# A minibinder at the surface of ribose 5-phosphate isomerase B

Our starting design was a 64-residue minibinder set against ribose 5-phosphate isomerase B from Ignavibacteriota. Every structure and binding effect described here was predicted by computation, not measured.

Target sequence: MDRIKSSKIQIVKKKKDENEKEDILPDNNRIAIGGDHTGYEIKEVLKKFLKDKNFDVIDVGTNSKESCDYPDFAIAVAKKVAIKEARFGILIDATGIPSAITANKFPGIRAATCYNEFSAKSAREHNNANIIVLGAKTLGEETIKSILDTWLKTGFAGERHQKRLNKISDVEKYFMKF

Starting binder: MIMTQEERKKEIISLYENGKISEDDFYQLKFFIKNARPDGVLYLPEDEQQEAFERMVAVAKRNQ

This is the structural model for those sequences.
């Protein structure tokens, strides 16, 4: 039951037009990337792929194939995106599932597991995802590059999709009031 | 100049009440302020906290 006291904060909202939606996020070329040991080799490949495309890559680890815990890197990437140090985040673990769960605990983070170009396009276009999560054991290297290329080229469509995202934001806001 | 967390809270409340930042960005900034403490998930050294706060406010103003 909602027991949060009604805020006296007067909201003066300016409705954004469609031309502003795609330019609102931080317009830097910085991408934070991280992954556990299962994602280490793909992470190193993607760093080169991104640098060849003139992105500035912030690598949060891991730095070897030694066994480690996926939440450490998911938290580090989510932090970089949440504080606007990076425009996008990339997380790689065995399946692409647990890092998305972890990152999505941060308000304003929209982490999406993508397994093909269609899901990457949808995550960006419909869900305004700011972190892509990939499975090193479920996807081949060339498939991952194709998925990521589609992600990077796709903008958010806005309008009725923003209305749905506002419902997600409402859940986040509800729990921050406590 | 490095602000205290209380000064940061006052600033984001003022920005929100004057329509300079959205409700979503206000709550993202509130989450940052609350969790940038030494035991928080967003902990940063004091100078880095200030730099991040200023950056987040700048982005929030552009979003509005």
């Amino acid at each position: 039951m909602d027991r949060i006291k009604s805020s006296k904060i007067q909201i003066v909202k300016k409705k954004k037009d469609e031309n502003e939606k795609e330019d609102i996020l931080p317009d830097n070329n910085r991408i934070a990337i991280g992954g556990d040991h299962t994602g280490y080799e793909i992470k190193e490949v993607l760093k080169k792929f991104l640098k060849d495309k003139n992105f500035d890559v912030i690598d949060v680890g891991t730095n070897s194939k030694e066994s480690c815990d996926y939440p450490d890197f998911a938290i580090a990437v989510a932090k970089k995106v949440a504080i606007k140090e990076a425009r996008f985040g990339i997380l790689i673990d065995a399946t692409g599932i647990p890092s998305a769960i972890t990152a999505n605990k941060f308000p304003g983070i929209r982490a999406a597991t993508c397994y093909n170009e269609f899901s990457a396009k949808s995550a960006r276009e419909h869900n305004n995802a700011n972190i892509i999560v990939l499975g090193a054991k479920t996807l081949g290297e060339e498939t991952i590059k194709s998925i990521l290329d589609t992600w990077l080229k796709t903008g958010f469509a806005g309008e009725r999709h923003q209305k749905r995202l506002n419902k997600i934001s409402d859940v986040e806001k509800y729990f921050m009031k406590f | 100049m490095i602000m205290t967390q209380e000064e940061r809270k006052k600033e984001i409340i003022s920005l929100y009440e004057n329509g300079k930042i959205s409700e979503d960005d206000f709550y993202q900034l509130k989450f940052f302020i609350k969790n940038a403490r030494p035991d928080g998930v967003l902990y940063l050294p004091e100078d880095e906290q200030q730099e991040a706060f200023e950056r987040m406010v700048a982005v929030a103003k552009r979003n509005q």

The binder met the target with helix 2, a loop and helix 3. On helix 2, E23 and D24 formed salt bridges with target K173, while Y27, Q28, F31 and F32 covered a surface made of target I83, P107, G108, K173 and M176. In the loop, V41 and L42 leaned on target F106. On helix 3, R55, M56 and V59 gathered around target I83, K84 and E85, and N63 reached target I24.

Each variant was compared with the parent sequence, meaning the best design up to that point. All mutations were in the binder.

## The loop, helix 3 and the start of helix 2

We begin with L44A+R55A. After these mutations, the binder showed a large loss in predicted affinity relative to the parent sequence. Loop residue L44 had only grazed target I83, whereas R55 in helix 3 had hydrogen-bonded to the backbone of target I83 and K84 and rested against K84 and E85. The double alanine variant could not be placed reliably. Losing the arginine seemed the likelier cause, although the two mutations were not separated.

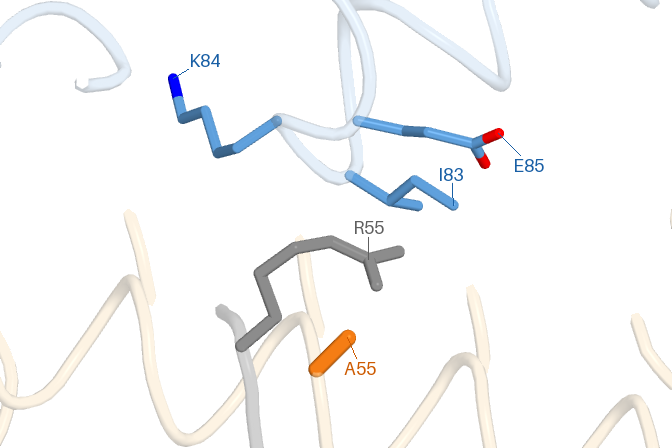
R55A beside target I83, K84 and E85, with the old side chain in gray, the new one in orange and target residues in blue. Dashes in these pictures mark polar contacts in a single prediction; the text follows the consensus of the predictions, so the two can differ.

There was reason to expect that E23S+L42F made binding stronger, and this variant became the parent sequence. On helix 2, serine replaced the salt bridge to target K173 with a hydrogen bond. In the loop, phenylalanine kept leucine's contacts with target K79 and F106 and added A82 and I83, suggesting that the ring filled this largely nonpolar patch more fully. The binder also shifted, bringing its R62 against target L25. Neither mutation could be credited alone.

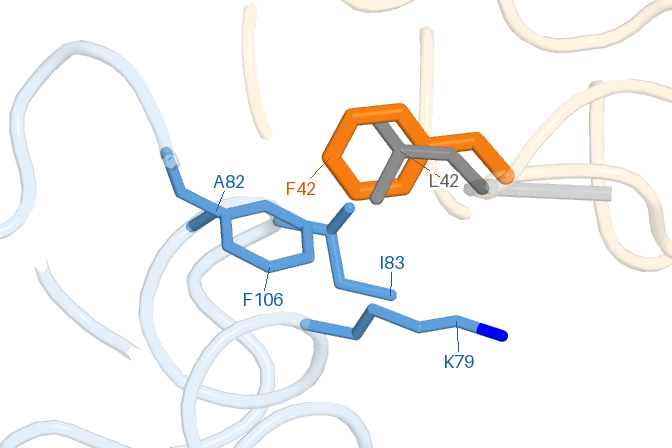
L42F among target K79, A82, I83 and F106, with the old binder laid onto the new pose.

The pair S23T+R55E was predicted to underperform the parent sequence by a wide margin. S23 had hydrogen-bonded to target K173, and R55 to the backbone of target I83, but the variant had no dependable binding geometry. A glutamate side chain could not donate arginine's hydrogen bond and might have been repelled by target E85. The part played by threonine remained unknown.

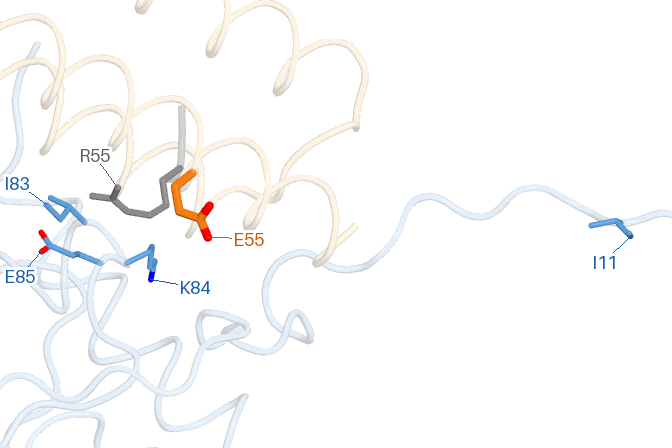
R55E with target I11, I83, K84 and E85.

For V59E in helix 3, the prediction was greatly weakened binding. Valine had nestled against target L25 and K84, and with glutamate no convincing complex emerged. Despite the nearby lysine, a carboxylate was probably costly to accommodate where a small nonpolar group had been.

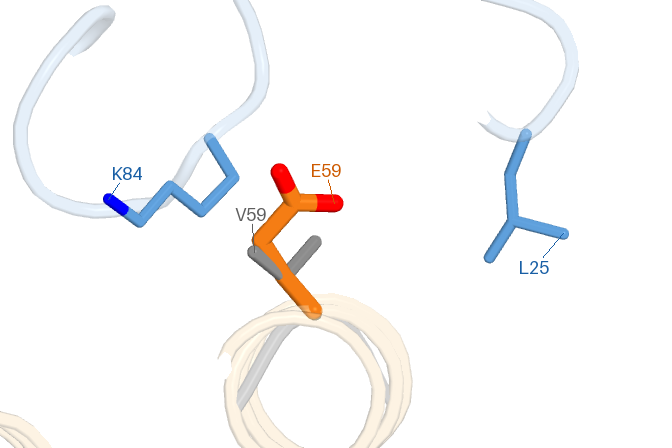
V59E next to target L25 and K84.

Introduced into the parent sequence, V41I produced a gain in predicted binding and was kept. Both loop residues made a backbone hydrogen bond to target K79 and lay against target F106. The binder moved, so that its K34 met target F178 and its R62 left target L25. Isoleucine's extra carbon may have improved the fit, but its unchanged partners offered no clear explanation.

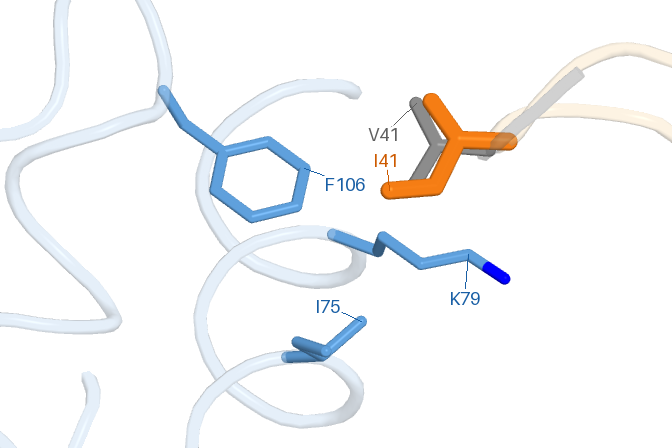
V41I with target I75, K79 and F106.

## Helix 2 and the tip of helix 3

After Q28Y+K34Q+N63T, the binder showed a computed gain in affinity, and all three mutations were carried forward. On helix 2, Q28 had touched only target G108. In the repositioned complex, tyrosine spread across target P107, G108, E172 and M176 and hydrogen-bonded to R110 and E172. Meanwhile Q34 gave up target F178 and merely brushed K177, and T63 in helix 3 met target M1. Tyrosine, offering both a broad ring and a polar tip, looked like the main contributor, though this variant did not isolate it.

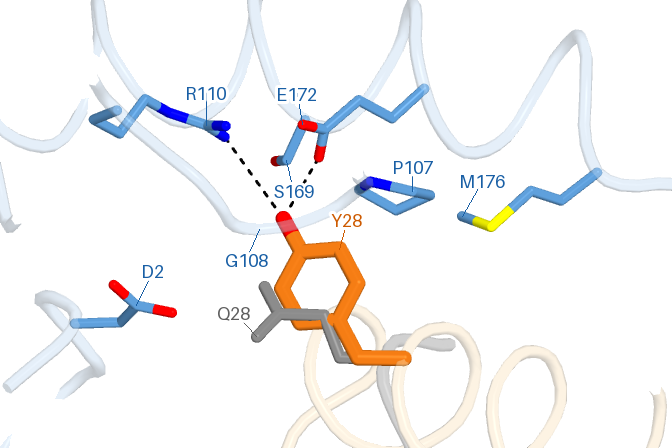
Q28Y among target D2, P107, G108, R110, S169, E172 and M176.

K30H+T63Q was expected to make binding neither appreciably stronger nor weaker, so the parent sequence stood. Histidine on helix 2 lay against target F178, as lysine had. At the tip of helix 3, glutamine traded target M1 for a glancing contact with target K13 as the binder shifted, suggesting that the M1 contact mattered little.

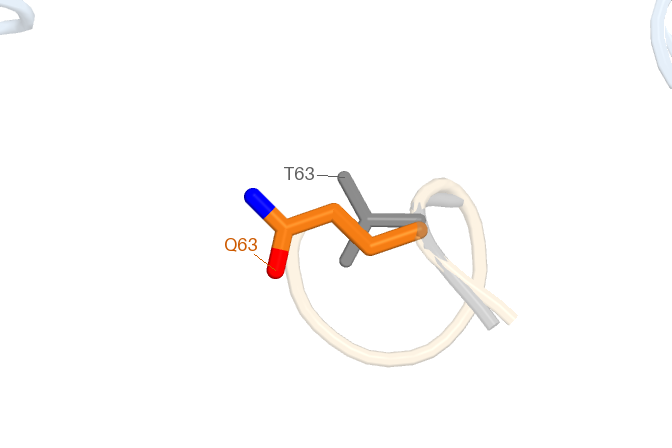
T63Q with the old binder laid onto the new pose and no target residue near enough to draw.

The combination F31D+T63F fell far short of the parent sequence in predicted binding. F31 on helix 2 had covered target P107 and M176, and T63 had touched target M1. The variant found no trustworthy placement. A charge facing proline and methionine was a plausible cause, though the bulky ring at position 63 could also have contributed.

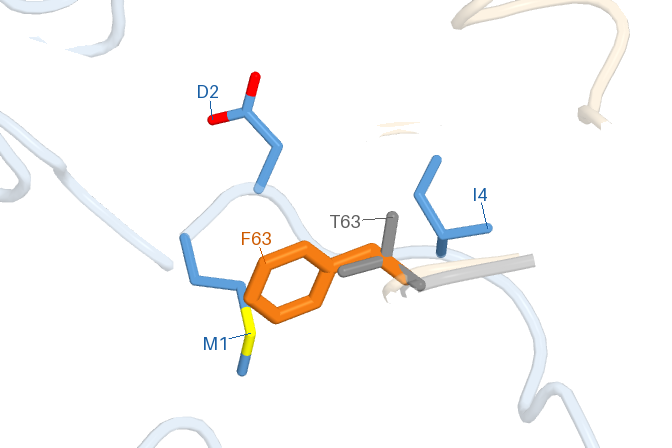
T63F near target M1, D2 and I4, with the variant laid onto the earlier design's pose.

For K30I+Q34M+R62H, modelled binding was much weakened. On helix 2, I30 lost hold of target F178 while M34 picked it up. On helix 3, H62 settled against target I24, whereas arginine had only skimmed target D27. The binder's new position put its D24 near the like charge of target D170, and its Y28 no longer hydrogen-bonded to target R110. These indirect costs may have outweighed the new packing.

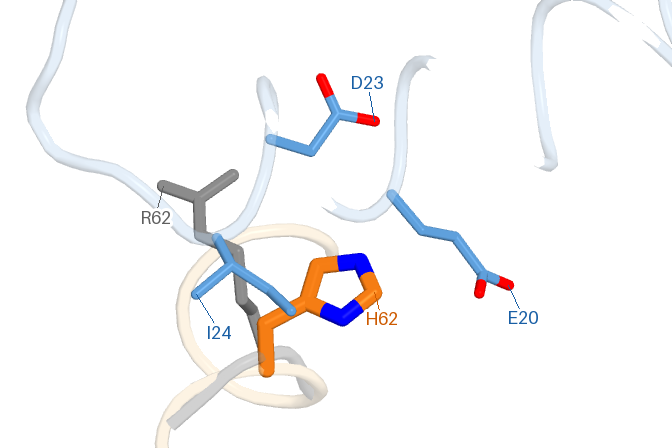
R62H with target E20, D23 and I24, the old binder superimposed on the new pose.

Introduced together, D25S+K30M+T63N produced essentially no net change in predicted binding and were not adopted. S25 grazed target E22, where aspartate had lacked a steady partner, and M30 kept the contact with target F178. N63 left target M1 for E22 and D23, hydrogen-bonding to the latter's backbone. As the binder moved, its F31 reached target F178 and its S22 hydrogen-bonded to target E22, but its D24 also approached that glutamate. Attraction and repulsion may have cancelled.

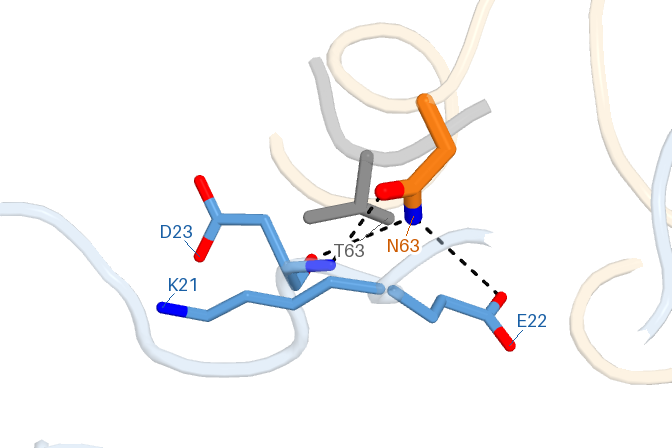
T63N with target K21, E22 and D23, the old binder superimposed on the new pose.

After K30M alone, the binder showed a gain in predicted affinity, giving us a new parent sequence. Methionine rested on target F178 just as lysine had, but the binder shifted so that its F31 and Q34 also reached that ring. A flexible, uncharged side chain apparently let this stretch of helix 2 close around the target's terminal phenylalanine.

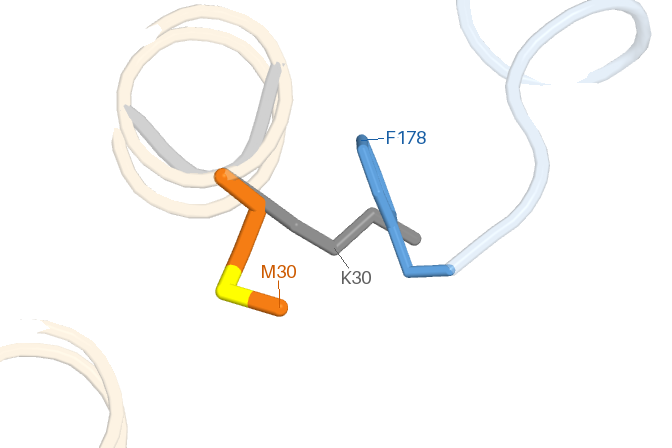
K30M beside target F178, with the old binder laid onto the new pose.

There was reason to expect that R62K left binding about as strong as before, and it was not retained. Arginine, near the end of helix 3, had made only faint contact with target I24, L25 and D27, and lysine had no consistent partner. The swap preserved the charge and seemed to have little to disturb.

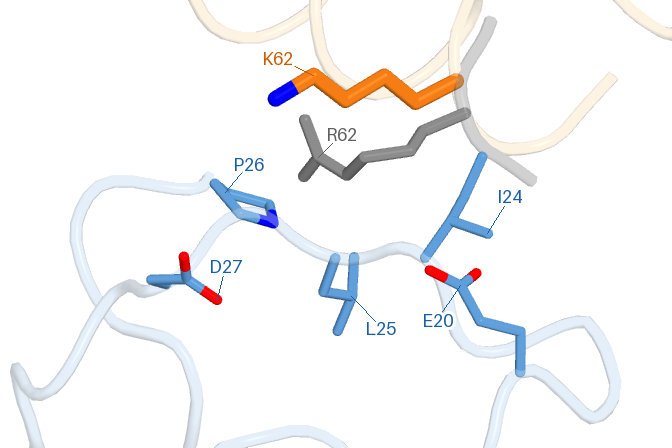
R62K near target E20, I24, L25, P26 and D27.

## The polar and aromatic side chains of helix 2

D24G underperformed the parent sequence in computed binding. Aspartate had supplied a hydrogen bond to target S169 and a salt bridge to target K173, while glycine scarcely reached the lysine. Glycine may also have loosened the helix. New contacts from binder Y16 and E17 to target K15, and from binder F26 to target V12, evidently did not compensate.

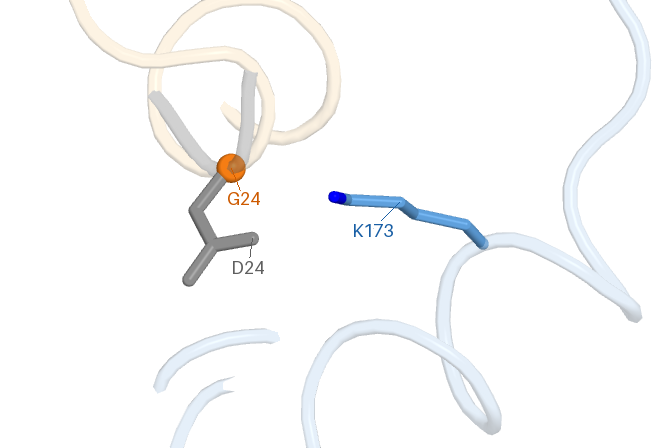
D24G beside target K173, with the old binder laid onto the new pose.

For M30W+F31W, the prediction was weakened binding. Both original residues had touched target F178. W30 had no stable target contact, and W31 kept target P107 and M176 but exchanged F178 for F106. Binder Q34 also lost target F178, although binder R62 gained a salt bridge to target D27. Together, the larger rings seemed to break up the cluster around target F178.

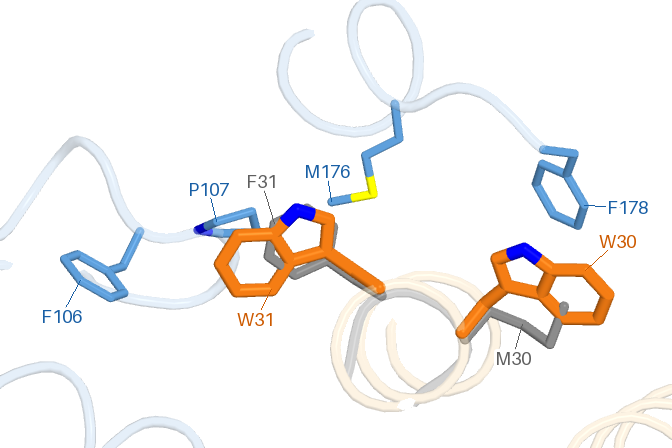
M30W+F31W with target F106, P107, M176 and F178.

Introduced into the parent sequence, S23Y produced a large loss in modelled binding. Serine's hydrogen bond to target K173 gave way to simple packing against that lysine, and binder Y28 lost its hydrogen bond to target R110. The ring may have been too bulky here to preserve the polar contacts along the helix.

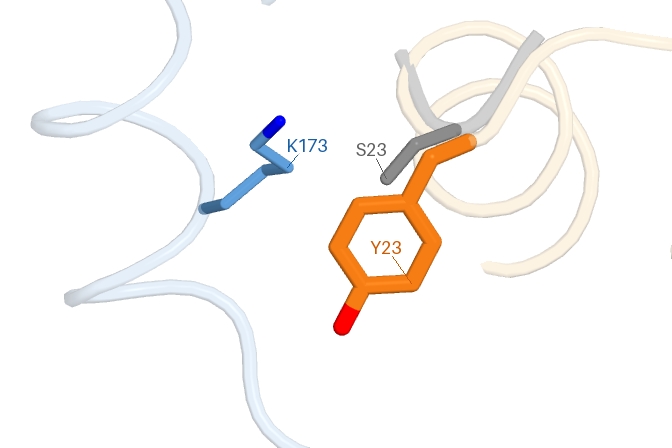
S23Y next to target K173.

After F31N, the binder showed a steep drop in predicted affinity. Phenylalanine had pressed against target P107, M176 and F178, all of which asparagine hardly reached, and the bond from binder Y28 to target R110 disappeared again. This single mutation supported the idea that the nonpolar patch needed a sizeable hydrophobic partner.

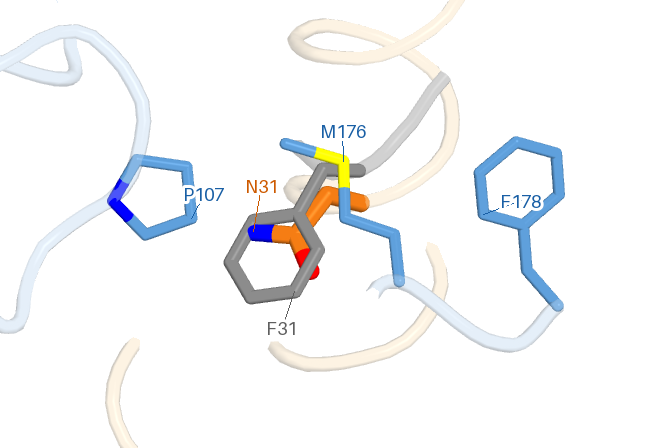
F31N among target P107, M176 and F178.

Y28F was expected to make binding weaker. Removing just the hydroxyl eliminated the hydrogen bonds to target R110 and E172, and the ring left target G108, E172 and M176 to lie against A82 and P107. In the shifted complex, binder F31 lost target F178 and binder F42 lost target A82, while binder F26 and A52 gained target F178 and I83, respectively. The hydroxyl thus appeared to help position the whole binder.

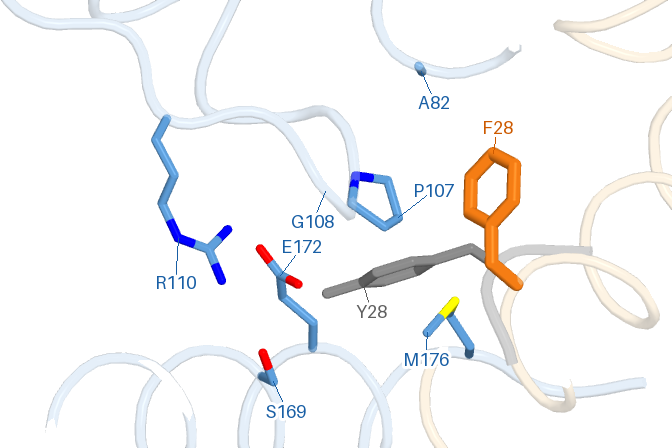
Y28F among target A82, P107, G108, R110, S169, E172 and M176.

The pair F31I+M56I was predicted to underperform the parent sequence severely. F31 had spanned target P107, M176 and F178, and M56 on helix 3 had rested on target I83. With two isoleucines, no reliable arrangement was found. Hydrophobicity alone was apparently insufficient, and the shorter, branched shape may have fitted poorly at either site or both.

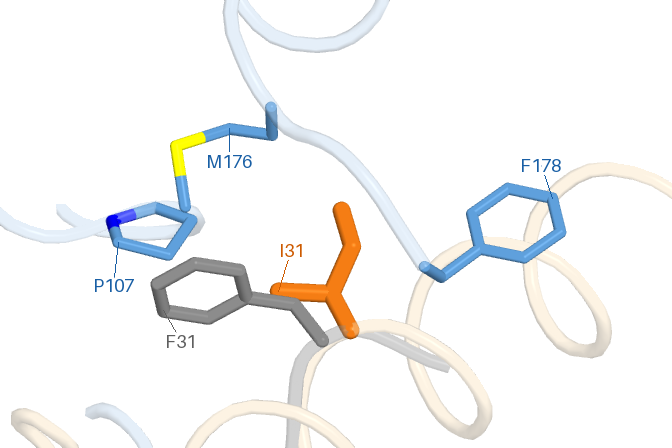
F31I with target P107, M176 and F178.

## The whole interface

The best design combined E23S+Q28Y+K30M+K34Q+V41I+L42F+N63T. It was predicted to bind far better than the starting design, and its interface was modelled with confidence.

Final binder: MIMTQEERKKEIISLYENGKISSDDFYYLMFFIQNARPDGIFYLPEDEQQEAFERMVAVAKRTQ

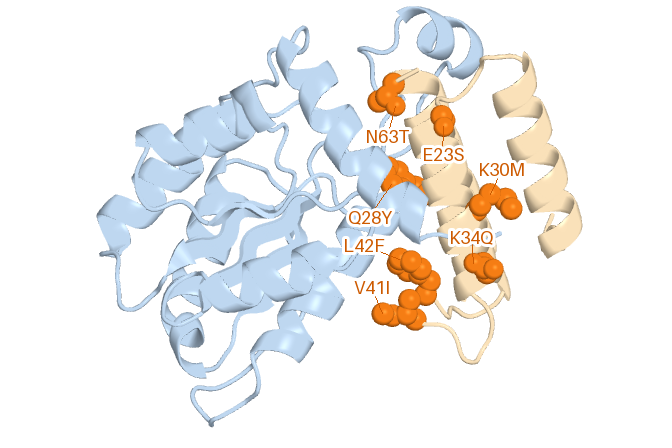
The final complex, with the target in pale blue, the binder in pale orange and side chains that differ from the start as orange spheres.

So what did this target want? On binder helix 2, the predictions favored tyrosine at 28, hydrogen-bonding to target R110 and E172, with phenylalanine at 31 and methionine at 30 joining Y27 over the patch formed by target P107, M176 and F178. Beside target K173, they favored aspartate at 24 and a small, polar serine at 23.

In the binder's loop, they favored isoleucine at 41 against target F106, alongside phenylalanine at 42, which was never tested alone. On helix 3, the best design retained R55 to bond with the target backbone, and nonpolar M56 and V59 against target I83 and K84. Binder positions 62 and 63 seemed peripheral.

The predictions argued against polar residues at 31, glutamate at 59, glycine at 24, a large ring at 23 and removal of the hydroxyl at 28. With less certainty about the individual mutations, they also argued against replacing R55, crowding 30 and 31 with tryptophans, or putting isoleucines at 31 and 56.